# Reshaping a minibinder for an NmrA-like protein

The target is an NmrA-like domain-containing protein from Exiguobacterium: MTILVTGFTGNVGLAVGHAMMKRHIPFHAAVVDPAAASEKFGNAFHYRHLDYADISTFSQALKGVDQLFLMYPSQVSTRQFHLFLRYLRFTSVRHIVYLSFKDVPVFPLTPHHTIEKIIQETGIPFTIIRPGYYMQNLNLFMRDDIRFHEQIVTPAGLGKTSMIDIRDIATFVIHCLEHPAPHFNRVYTLHGEEVFGFHEVASLMTLLLGKTIRYTNPSIPFFQMKMVQKGYPKSYVNEVIMLHLPISLGLTKRTNRQFREVTGTEPIPLSQYILDYQAHWEKH

The starting design is a three-helix minibinder of 68 residues: EKFDKKRFKKKAKKYAKKFEKFLKEKVKENKENTDLSEEETEKLIKEFAEVFFEFMLDNPFYFLLDLD

Folding the sequences together gives this model.
């Protein structure tokens, strides 16, 4: 059994790879540049060259692969990615675990909607995982405002959302790869079991970190201006805004227990995430 | 096959208006889950529709297959 993990250089793919290593589950990591990946992440991983823009890389990257953990990279055109998906029919792949997006039903024009459809049309057994809002957004695009200005700056309005830790997404993915048959042709939406507004997130961080952290609740135009002034590309800023649309409009689903029911374990609470990531909140 | 930027922009504008309508319906269905006034909701939906339109224009090959 050969497992190929794509999106390895991203946050979720790296979490999957590290968790698989810790559990002694063999896998190969698909990367555009194996030499660069080895430099950045070390020699303990088995890299394969895969470039969705170059169909000539597909055969060697997928050679002998039985299970595929698949993510759609936003810098790849949907046409290139759709060709890759259709190519899978001519490979040894017998299970596709696809990391989608929780708001596919709200955003039918997203690439995830079409990708989910094409995966289903391949006839290959699939498991589609629609993760909720990542806790790690706090230590990614929000981190510097929290760390240096003691502010949460994101356009979520007064809406509430459940959150999921990327480490729990990794645990769920691994479970589906280790126990594929019960998960064939299933769609899961992974929520945490807690619901927060961002002023409640700020209050919890204040309590746990012993310093006052505030939620600024910026307007969309102000957030766009601030993020662009920081040097973020406009397209990325708009993607972040769209991520917060369901929350700010009160459209976010509360919780479910799919993570617990499948894995037999409790999802990581937000308080534990905040403490585990304490170095990200400190100026040092 | 040649990308038609003007045709794509016209379709993107149409889908942004559809998205605005869709959001209004979804907010109505979930009215108890928001503290926004009708005016605040309308303004925010228009802002999101504009952001969605810009996002489509910035990512034309991201959306091409589903606009027909």
């Amino acid at each position: 059994m050969t497992i190929l993990v794509t999106g390895f250089t991203g946050n979720v793919g790296l979490a999957v790879g590290h968790a698989m290593m810790k559990r002694h589950i063999p896998f190969h990591a698909a990367v555009v540049d194996p030499a660069a990946a080895s430099e950045k992440f070390g020699n303990a991983f088995h890299y394969r060259h895969l470039d969705y823009a170059d169909i000539s890389t597909f055969s060697q990257a997928l050679k002998g692969v039985d299970q595929l953990f698949l993510m759609y990279p936003s810098q790849v055109s949907t046409r290139q990615f759709h060709l890759f998906l259709r190519y899978l029919r001519f490979t040894s792949v017998r299970h596709i675990v696809y990391l989608s997006f929780k708001d596919v039903p709200v955003f039918p024009l997203t690439p995830h909607h079409t990708i989910e459809k094409i995966i289903q049309e391949t006839g290959i057994p699939f498991t589609i995982i629609r993760p909720g809002y990542y806790m790690q957004n706090l230590n990614l695009f929000m981190r510097d405002d929290i760390r240096f200005h003691e502010q949460i700056v994101t356009p979520a309005g007064l809406g509430k959302t459940s959150m999921i830790d990327i480490r729990d997404i990794a645990t769920f993915v691994i479970h589906c790869l280790e126990h594929p048959a019960p998960h064939f042709n299933r769609v899961y939406t992974l929520h945490g079991e807690e619901v927060f507004g961002f002023h409640e997130v700020a209050s919890l961080m204040t309590l746990l970190l012993g310093k006052t952290i505030r939620y600024t609740n910026p307007s969309i135009p102000f957030f766009q201006m601030k993020m662009v002034q920081k040097g973020y590309p406009k397209s990325y800023v708009n993607e972040v805004i769209m991520l917060h649309l369901p929350i700010s409009l009160g459209l976010t689903k509360r919780t479910n227990r799919q993570f617990r029911e499948v894995t037999g374990t409790e999802p990581i609470p937000l308080s534990q995430y905040i403490l585990d990531y304490q170095a990200h909140w400190e100026k040092h | 096959e040649k990308f038609d930027k003007k045709r794509f922009k016209k379709k993107a504008k149409k889908y942004a208006k559809k998205f605005e309508k869709f959001l209004k319906e979804k907010v109505k269905e979930n009215k108890e889950n928001t503290d926004l006034s009708e005016e605040e909701t309308e303004k925010l939906i228009k802002e999101f529709a504009e952001v969605f339109f810009e996002f489509m224009l910035d990512n034309p090959f991201y959306f091409l297959l589903d606009l027909d």

The site centres on a target helix carrying N238, I241, M242, L245 and L249, and extends to a loop around L109 and a helix bearing T78. The binder's first two helices cover the mostly nonpolar patch, while its third lies toward T78 and P111. Throughout, residues numbered up to 68 are the binder's, and higher numbers are the target's.

All structures and binding effects here come from computer prediction, not from laboratory measurement.

## 1. T41->A, F55->L, D66->L

T41 has no steady target contact, F55 rests on E239, and D66 grazes T114.

The variant scores above the starting design and becomes the running best. A41 brushes L249, L55 fits against S235, N238 and E239, and L66 lightly meets L109, T110, P111 and T114. Leucine may fit better at 55 or 66, but the replacements cannot be credited separately.

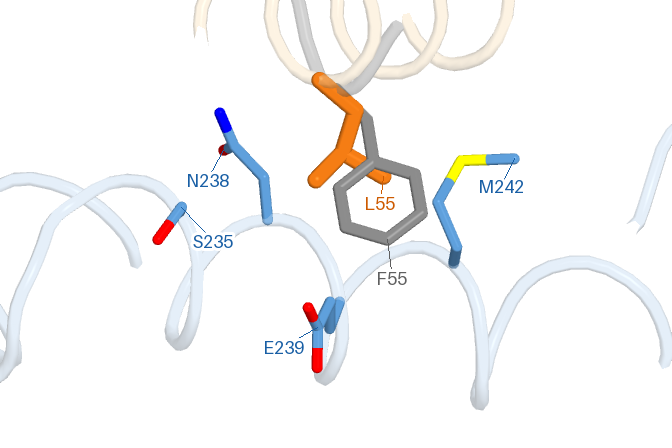
F55->L beside S235, N238, E239 and M242, with the old side chain gray, the new one orange and target residues blue. The close-ups each come from a single predicted structure, whose polar contacts are dashed; the text goes by what most predictions agree on, which may be fewer bonds.

## 2. F22->I, A41->K, L65->P

F22 lies on V106, A41 brushes L249, and L65 skims T78, R79 and H82.

Predicted binding is about unchanged, so the running best stays. All three positions make only light contacts. N30 gains a hydrogen bond to the G250 backbone while L23 and L36 lose their packing on L249, changes that may offset each other.

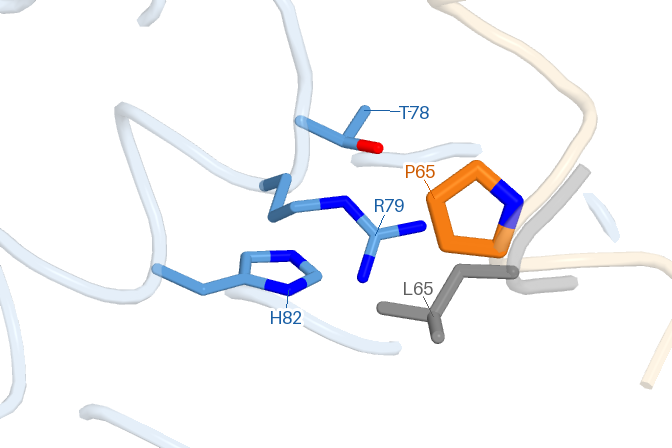
L65->P near T78, R79 and H82.

## 3. F22->L, F48->M, V51->I

F22 contacts V106. In the second helix, F48 spans I220, I241, L245, S248 and L249, and V51 sits against N238, I241 and M242.

This variant is predicted to bind worse and is dropped. L22 shifts to P108 and I51 keeps valine's partners, but M48 retains only L245. The likeliest cause is that a slim, flexible methionine cannot cover the surface a ring does.

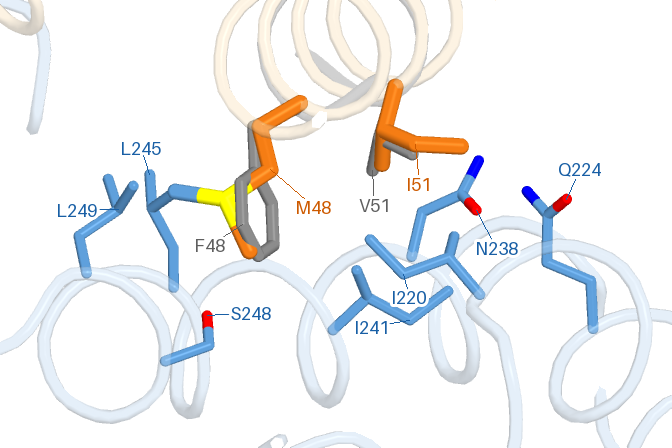
F48->M and V51->I among I220, N238, I241, L245, S248 and L249.

## 4. F48->Y

This replacement adds a hydroxyl to the ring lying among I220, I241, L245, S248 and L249.

It scores above the running best and is carried forward. Y48 keeps the nonpolar contacts and forms a hydrogen bond with S248, while Y62 picks up packing on T78. Tyrosine probably suits this spot because its ring covers hydrophobic side chains while its tip finds a polar partner.

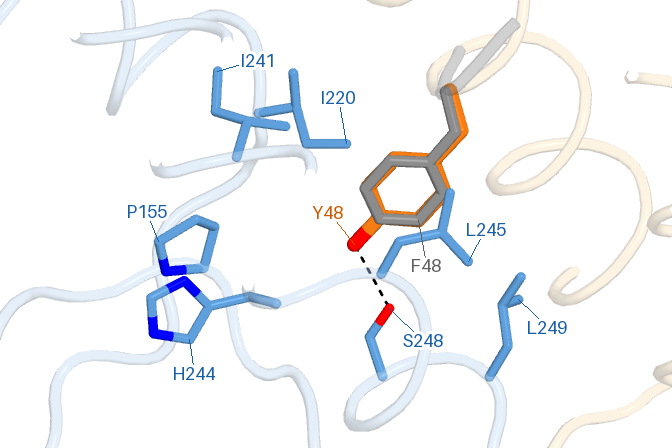
F48->Y with I220, I241, L245, S248 and L249.

## 5. Y15->F, F22->L, Y48->M

Y15 leans on L109 and F22 on V106. Y48 covers its nonpolar patch and bonds to S248.

The variant scores far below the running best and is discarded. F15 still meets L109, and L22 grazes V106 and P108. M48 turns toward F107, M242, L245 and P246, giving up the S248 bond. F19 and L23 both lose L245, and L23 also loses L249, suggesting that the ring at 48 helps seat the first helix too.

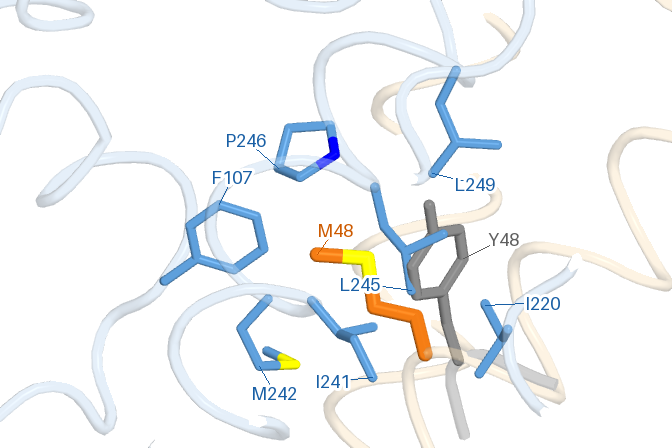
Y48->M amid F107, I220, I241, M242, L245 and P246.

## 6. F8->Y, F22->E, F52->L, L64->E

Neither F8 nor L64 has a steady target contact. F22 touches V106, and F52 bridges L109 and M242.

Predicted to bind better, this variant becomes the running best with all four replacements. Y8 and E22 make no steady contact, L52 keeps M242, and E64 forms a salt bridge with R79. V27, F61 and L65 gain packing on L251, S77 and T78 respectively, though Y62 loses T78. The new charge pair is a plausible contributor, but it is not tested alone.

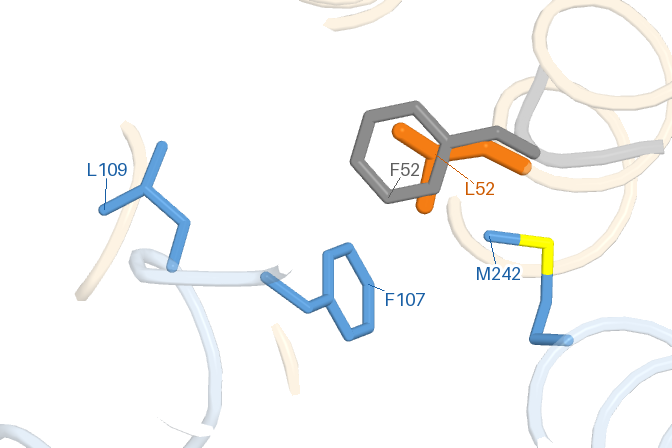
F52->L beside F107, L109 and M242.

## 7. L23->V, E54->L, L55->R, L66->V

L23 rests on L245 and L249. E54 forms a salt bridge with K234 and a hydrogen bond with N238. L55 contacts S235, N238 and E239, and L66 lies on T110 and P111.

The result scores below the running best and is set aside. V23 only skims L249, L54 loses both polar links, and V66 moves to L109. R55 lies against N238 and E239 without forming a salt bridge. Thinner packing at 23 and the lost pairing at 54 could each explain the decline.

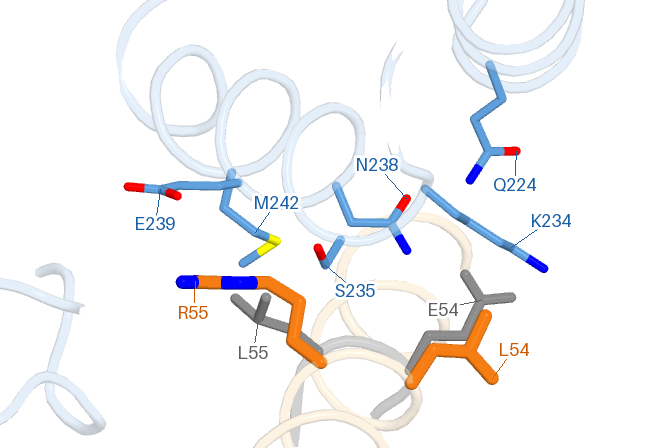
L55->R and E54->L near K234, S235, N238 and E239.

## 8. V51->T

V51 nestles against N238, I241 and M242. Threonine has nearly the same shape, with a hydroxyl in place of one methyl.

The variant scores level with the running best, which is retained. T51 keeps the same partners, and E47 gains packing on I220. Some polarity seems acceptable here when the small, branched shape is preserved.

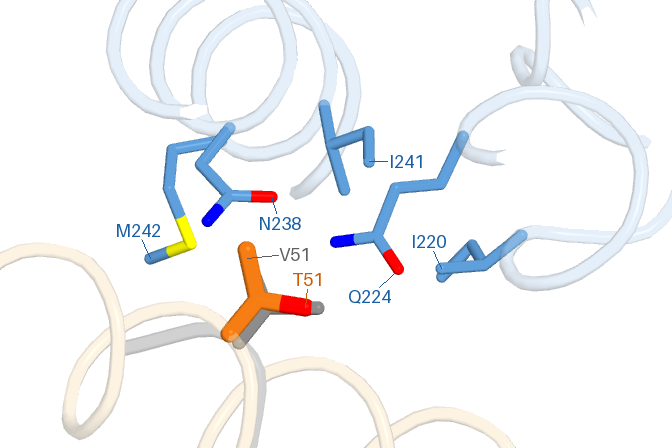
V51->T against N238, I241 and M242.

## 9. K26->R, E47->L, Y62->K

K26 lies along L251, E47 brushes I220 and P221, and Y62 contacts Y72 and P111.

There is no clear change in predicted binding, and nothing is carried forward. R26 moves to V106, L47 settles on I220, and K62 meets S74 and forms a salt bridge with E239. Elsewhere, N59 bonds to S235 and F63 meets L109, but V27 loses L251 and E54 loses its N238 bond. A new salt bridge need not bring a net gain.

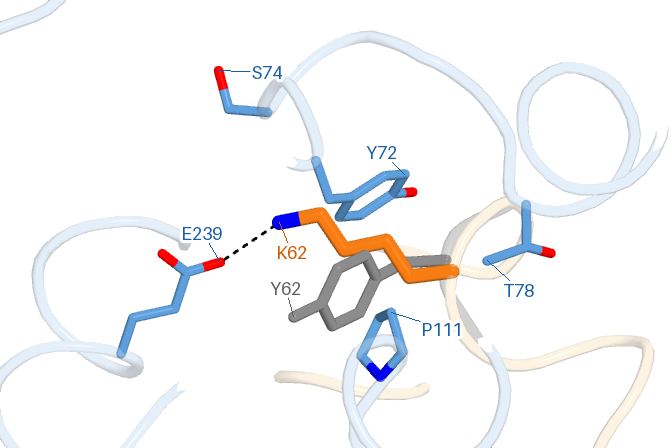
Y62->K with Y72, S74, P111 and E239.

## 10. Y15->D

Y15, in the first helix, rests against L109. The replacement trades its large ring for a short acid.

The two designs score about the same, so the running best stands. D15 only grazes L109, and N59 gains a hydrogen bond to S235. The ring's contact appears dispensable.

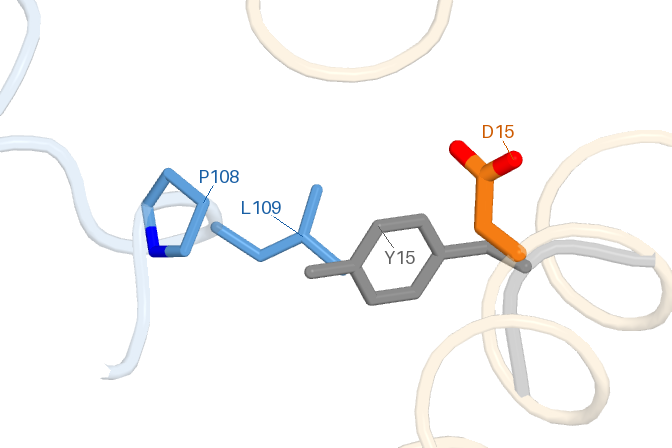
Y15->D next to P108 and L109.

## 11. T34->V, E47->A, L55->A, L66->N

Loop residue T34 skims L249 and G250, and E47 skims I220 and P221. L55 sits on S235, N238 and E239, and L66 on T110 and P111.

This combination is predicted to bind worse and is not kept. V34 presses closer to L249 and G250, A47 grazes I220, and N66 hydrogen-bonds to T114 and the L109 backbone. However, A55 hardly reaches N238, and E54 loses its bond there. Weaker contact around N238 may outweigh the gains.

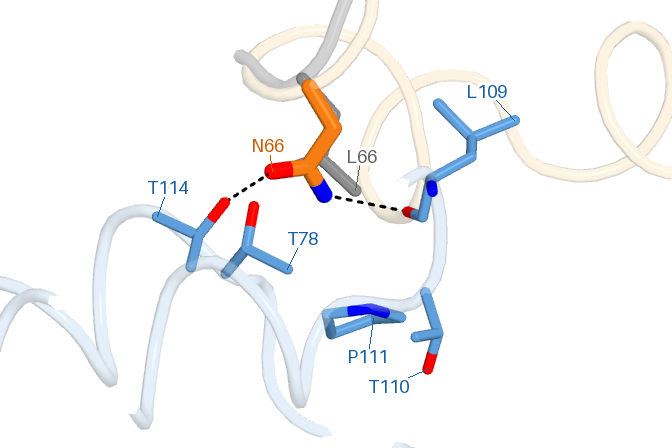
N66 from the replacement L66->N, near L109, T110, P111 and T114.

## 12. Y62->L, E64->D, L65->N, L66->T

All four positions lie in the third helix. Y62 touches Y72 and P111, E64 pairs with R79, L65 lies on T78 and R79, and L66 covers T110 and P111.

The variant scores on a par with the running best, which remains in place. L62 keeps Y72, D64 loses the salt bridge, N65 hydrogen-bonds to T78, and T66 moves to L109. L52 and F63 also gain L109, and N59 bonds to S235. This end seems adaptable, with neither the R79 pairing nor leucine at 66 essential.

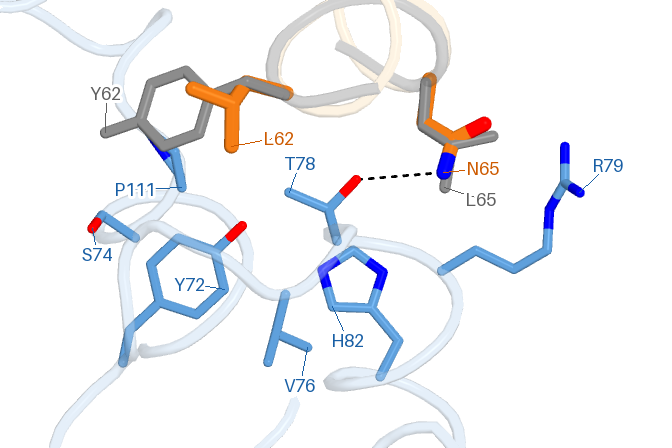
Y62->L and L65->N near Y72, T78, R79 and P111.

## 13. Y15->F, K26->A, Y48->M, V51->I

Y15 contacts L109, and K26 contacts L251. Y48 covers I220, I241, L245 and L249 and bonds to S248, while V51 meets N238, I241 and M242.

Scoring below the running best, the variant is dropped. F15 shifts to F107, A26 makes only glancing contacts, and I51 adds I220. M48 moves toward M242, L245 and P246, while F19 loses M242 and L245, and L23 loses L245. Every variant with M48 fares worse, which points to the missing ring, although other replacements always accompany it.

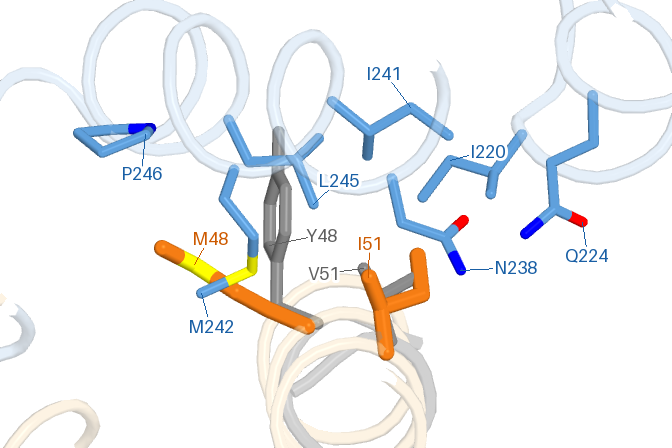
Y48->M and V51->I among I220, N238, I241, M242, L245 and P246.

## 14. I45->M

I45, in the second helix, is one of several binder residues around L249.

Predicted binding holds steady, and the running best keeps isoleucine. M45 also lies against L249, so either nonpolar shape appears to serve.

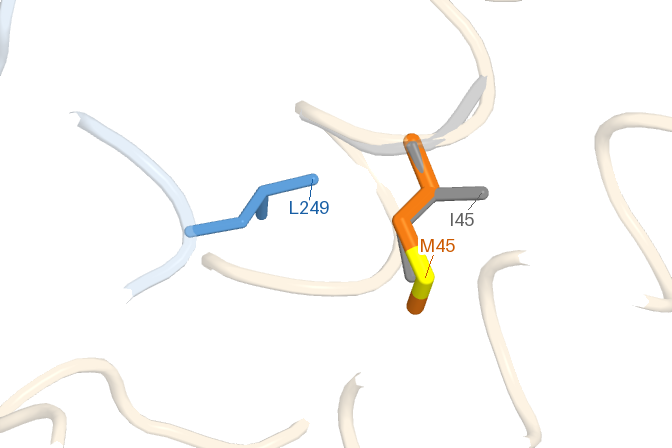
I45->M beside L249.

## 15. L23->E, Y48->Q, L66->A

L23 and Y48 share L245 and L249, and Y48 also reaches I220, I241 and S248. L66 lies on T110 and P111.

The variant is predicted to bind far worse and is discarded. The model cannot place the binder with confidence, so no new contacts can be assigned. Putting a charge and an amide against the same hydrophobic patch probably undermines the interface, though each replacement's share is unknown.

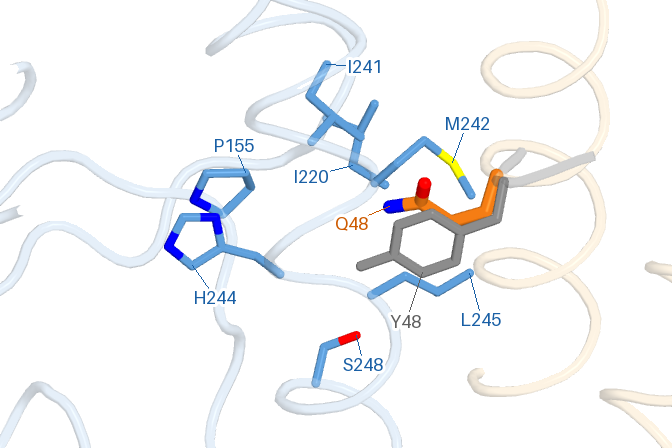
Y48->Q with I220, I241, L245 and S248.

## 16. V51->N

V51 fits against N238, I241 and M242. Asparagine puts a polar amide in that space.

This single replacement scores far below the running best and is rejected. N51 keeps those neighbours and even hydrogen-bonds to the N238 backbone. Yet Y48 gains M242 at the expense of L249, V27 loses L251, and E54 loses its N238 bond. Since threonine is tolerated, the likely problem is the amide's different shape and greater polarity, which may unsettle nearby packing.

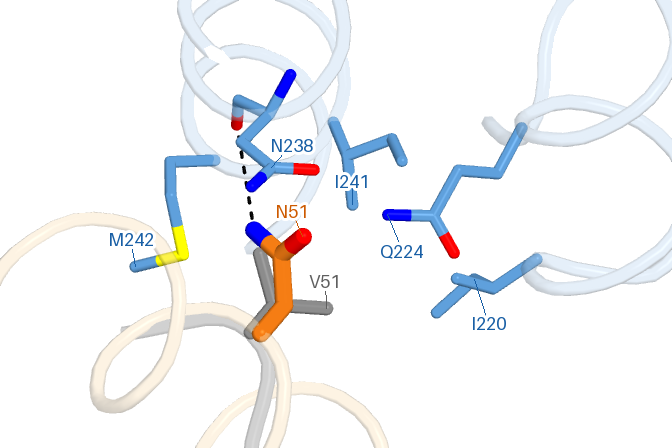
V51->N against N238, I241 and M242.

## 17. K5->P, V51->T, F61->G

K5 has no steady target contact, and V51 meets N238, I241 and M242. F61 rests on S77 and bonds through its backbone to T78.

The variant scores about even with the running best and does not replace it. P5 makes no steady contact, and T51 again keeps valine's partners. G61 loses the S77 packing but still hydrogen-bonds to T78, suggesting that the backbone matters more than the ring here.

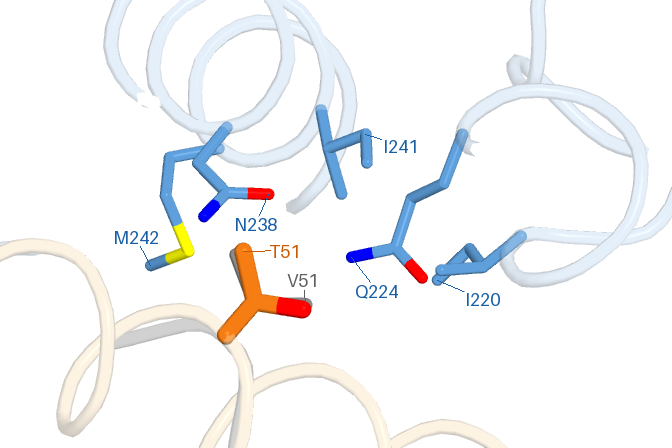
V51->T with I220, N238, I241 and M242.

## What the target wants from a binder

The best design overall is variant 6, which is predicted to bind far better than the start. It carries F8->Y, F22->E, T41->A, F48->Y, F52->L, F55->L, L64->E and D66->L.

Its sequence is: EKFDKKRYKKKAKKYAKKFEKELKEKVKENKENTDLSEEEAEKLIKEYAEVLFELMLDNPFYFELLLD

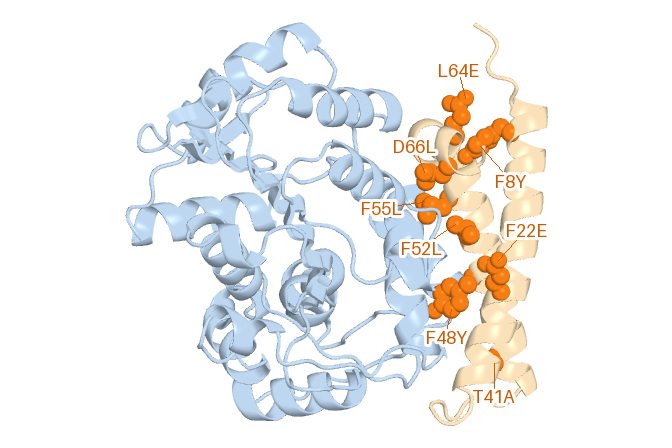
The final complex, with the target pale blue, the binder pale orange and side chains that differ from the start as orange spheres.

The predictions favor a well-packed hydrophobic centre on the target's I241, M242, L245 and L249. Position 48 does best with an aromatic ring, especially tyrosine, which also bonds to S248. Position 51 suits a small, branched valine or threonine. F19, L23, V27, L44, I45 and L52 supply the surrounding nonpolar cover, though not all are tested.

Toward the polar edge, the predictions lean to leucine at 55 and a glutamate at 54 that pairs with K234, on evidence from combined replacements only. Positions 15 and 22 and the side chains of the third helix allow more freedom.

The predictions argue against asparagine at 51 and, from combined replacements, against methionine or glutamine at 48 and a smaller or charged residue at 23. An added hydrogen bond is not expected to make up for disturbed packing at the centre.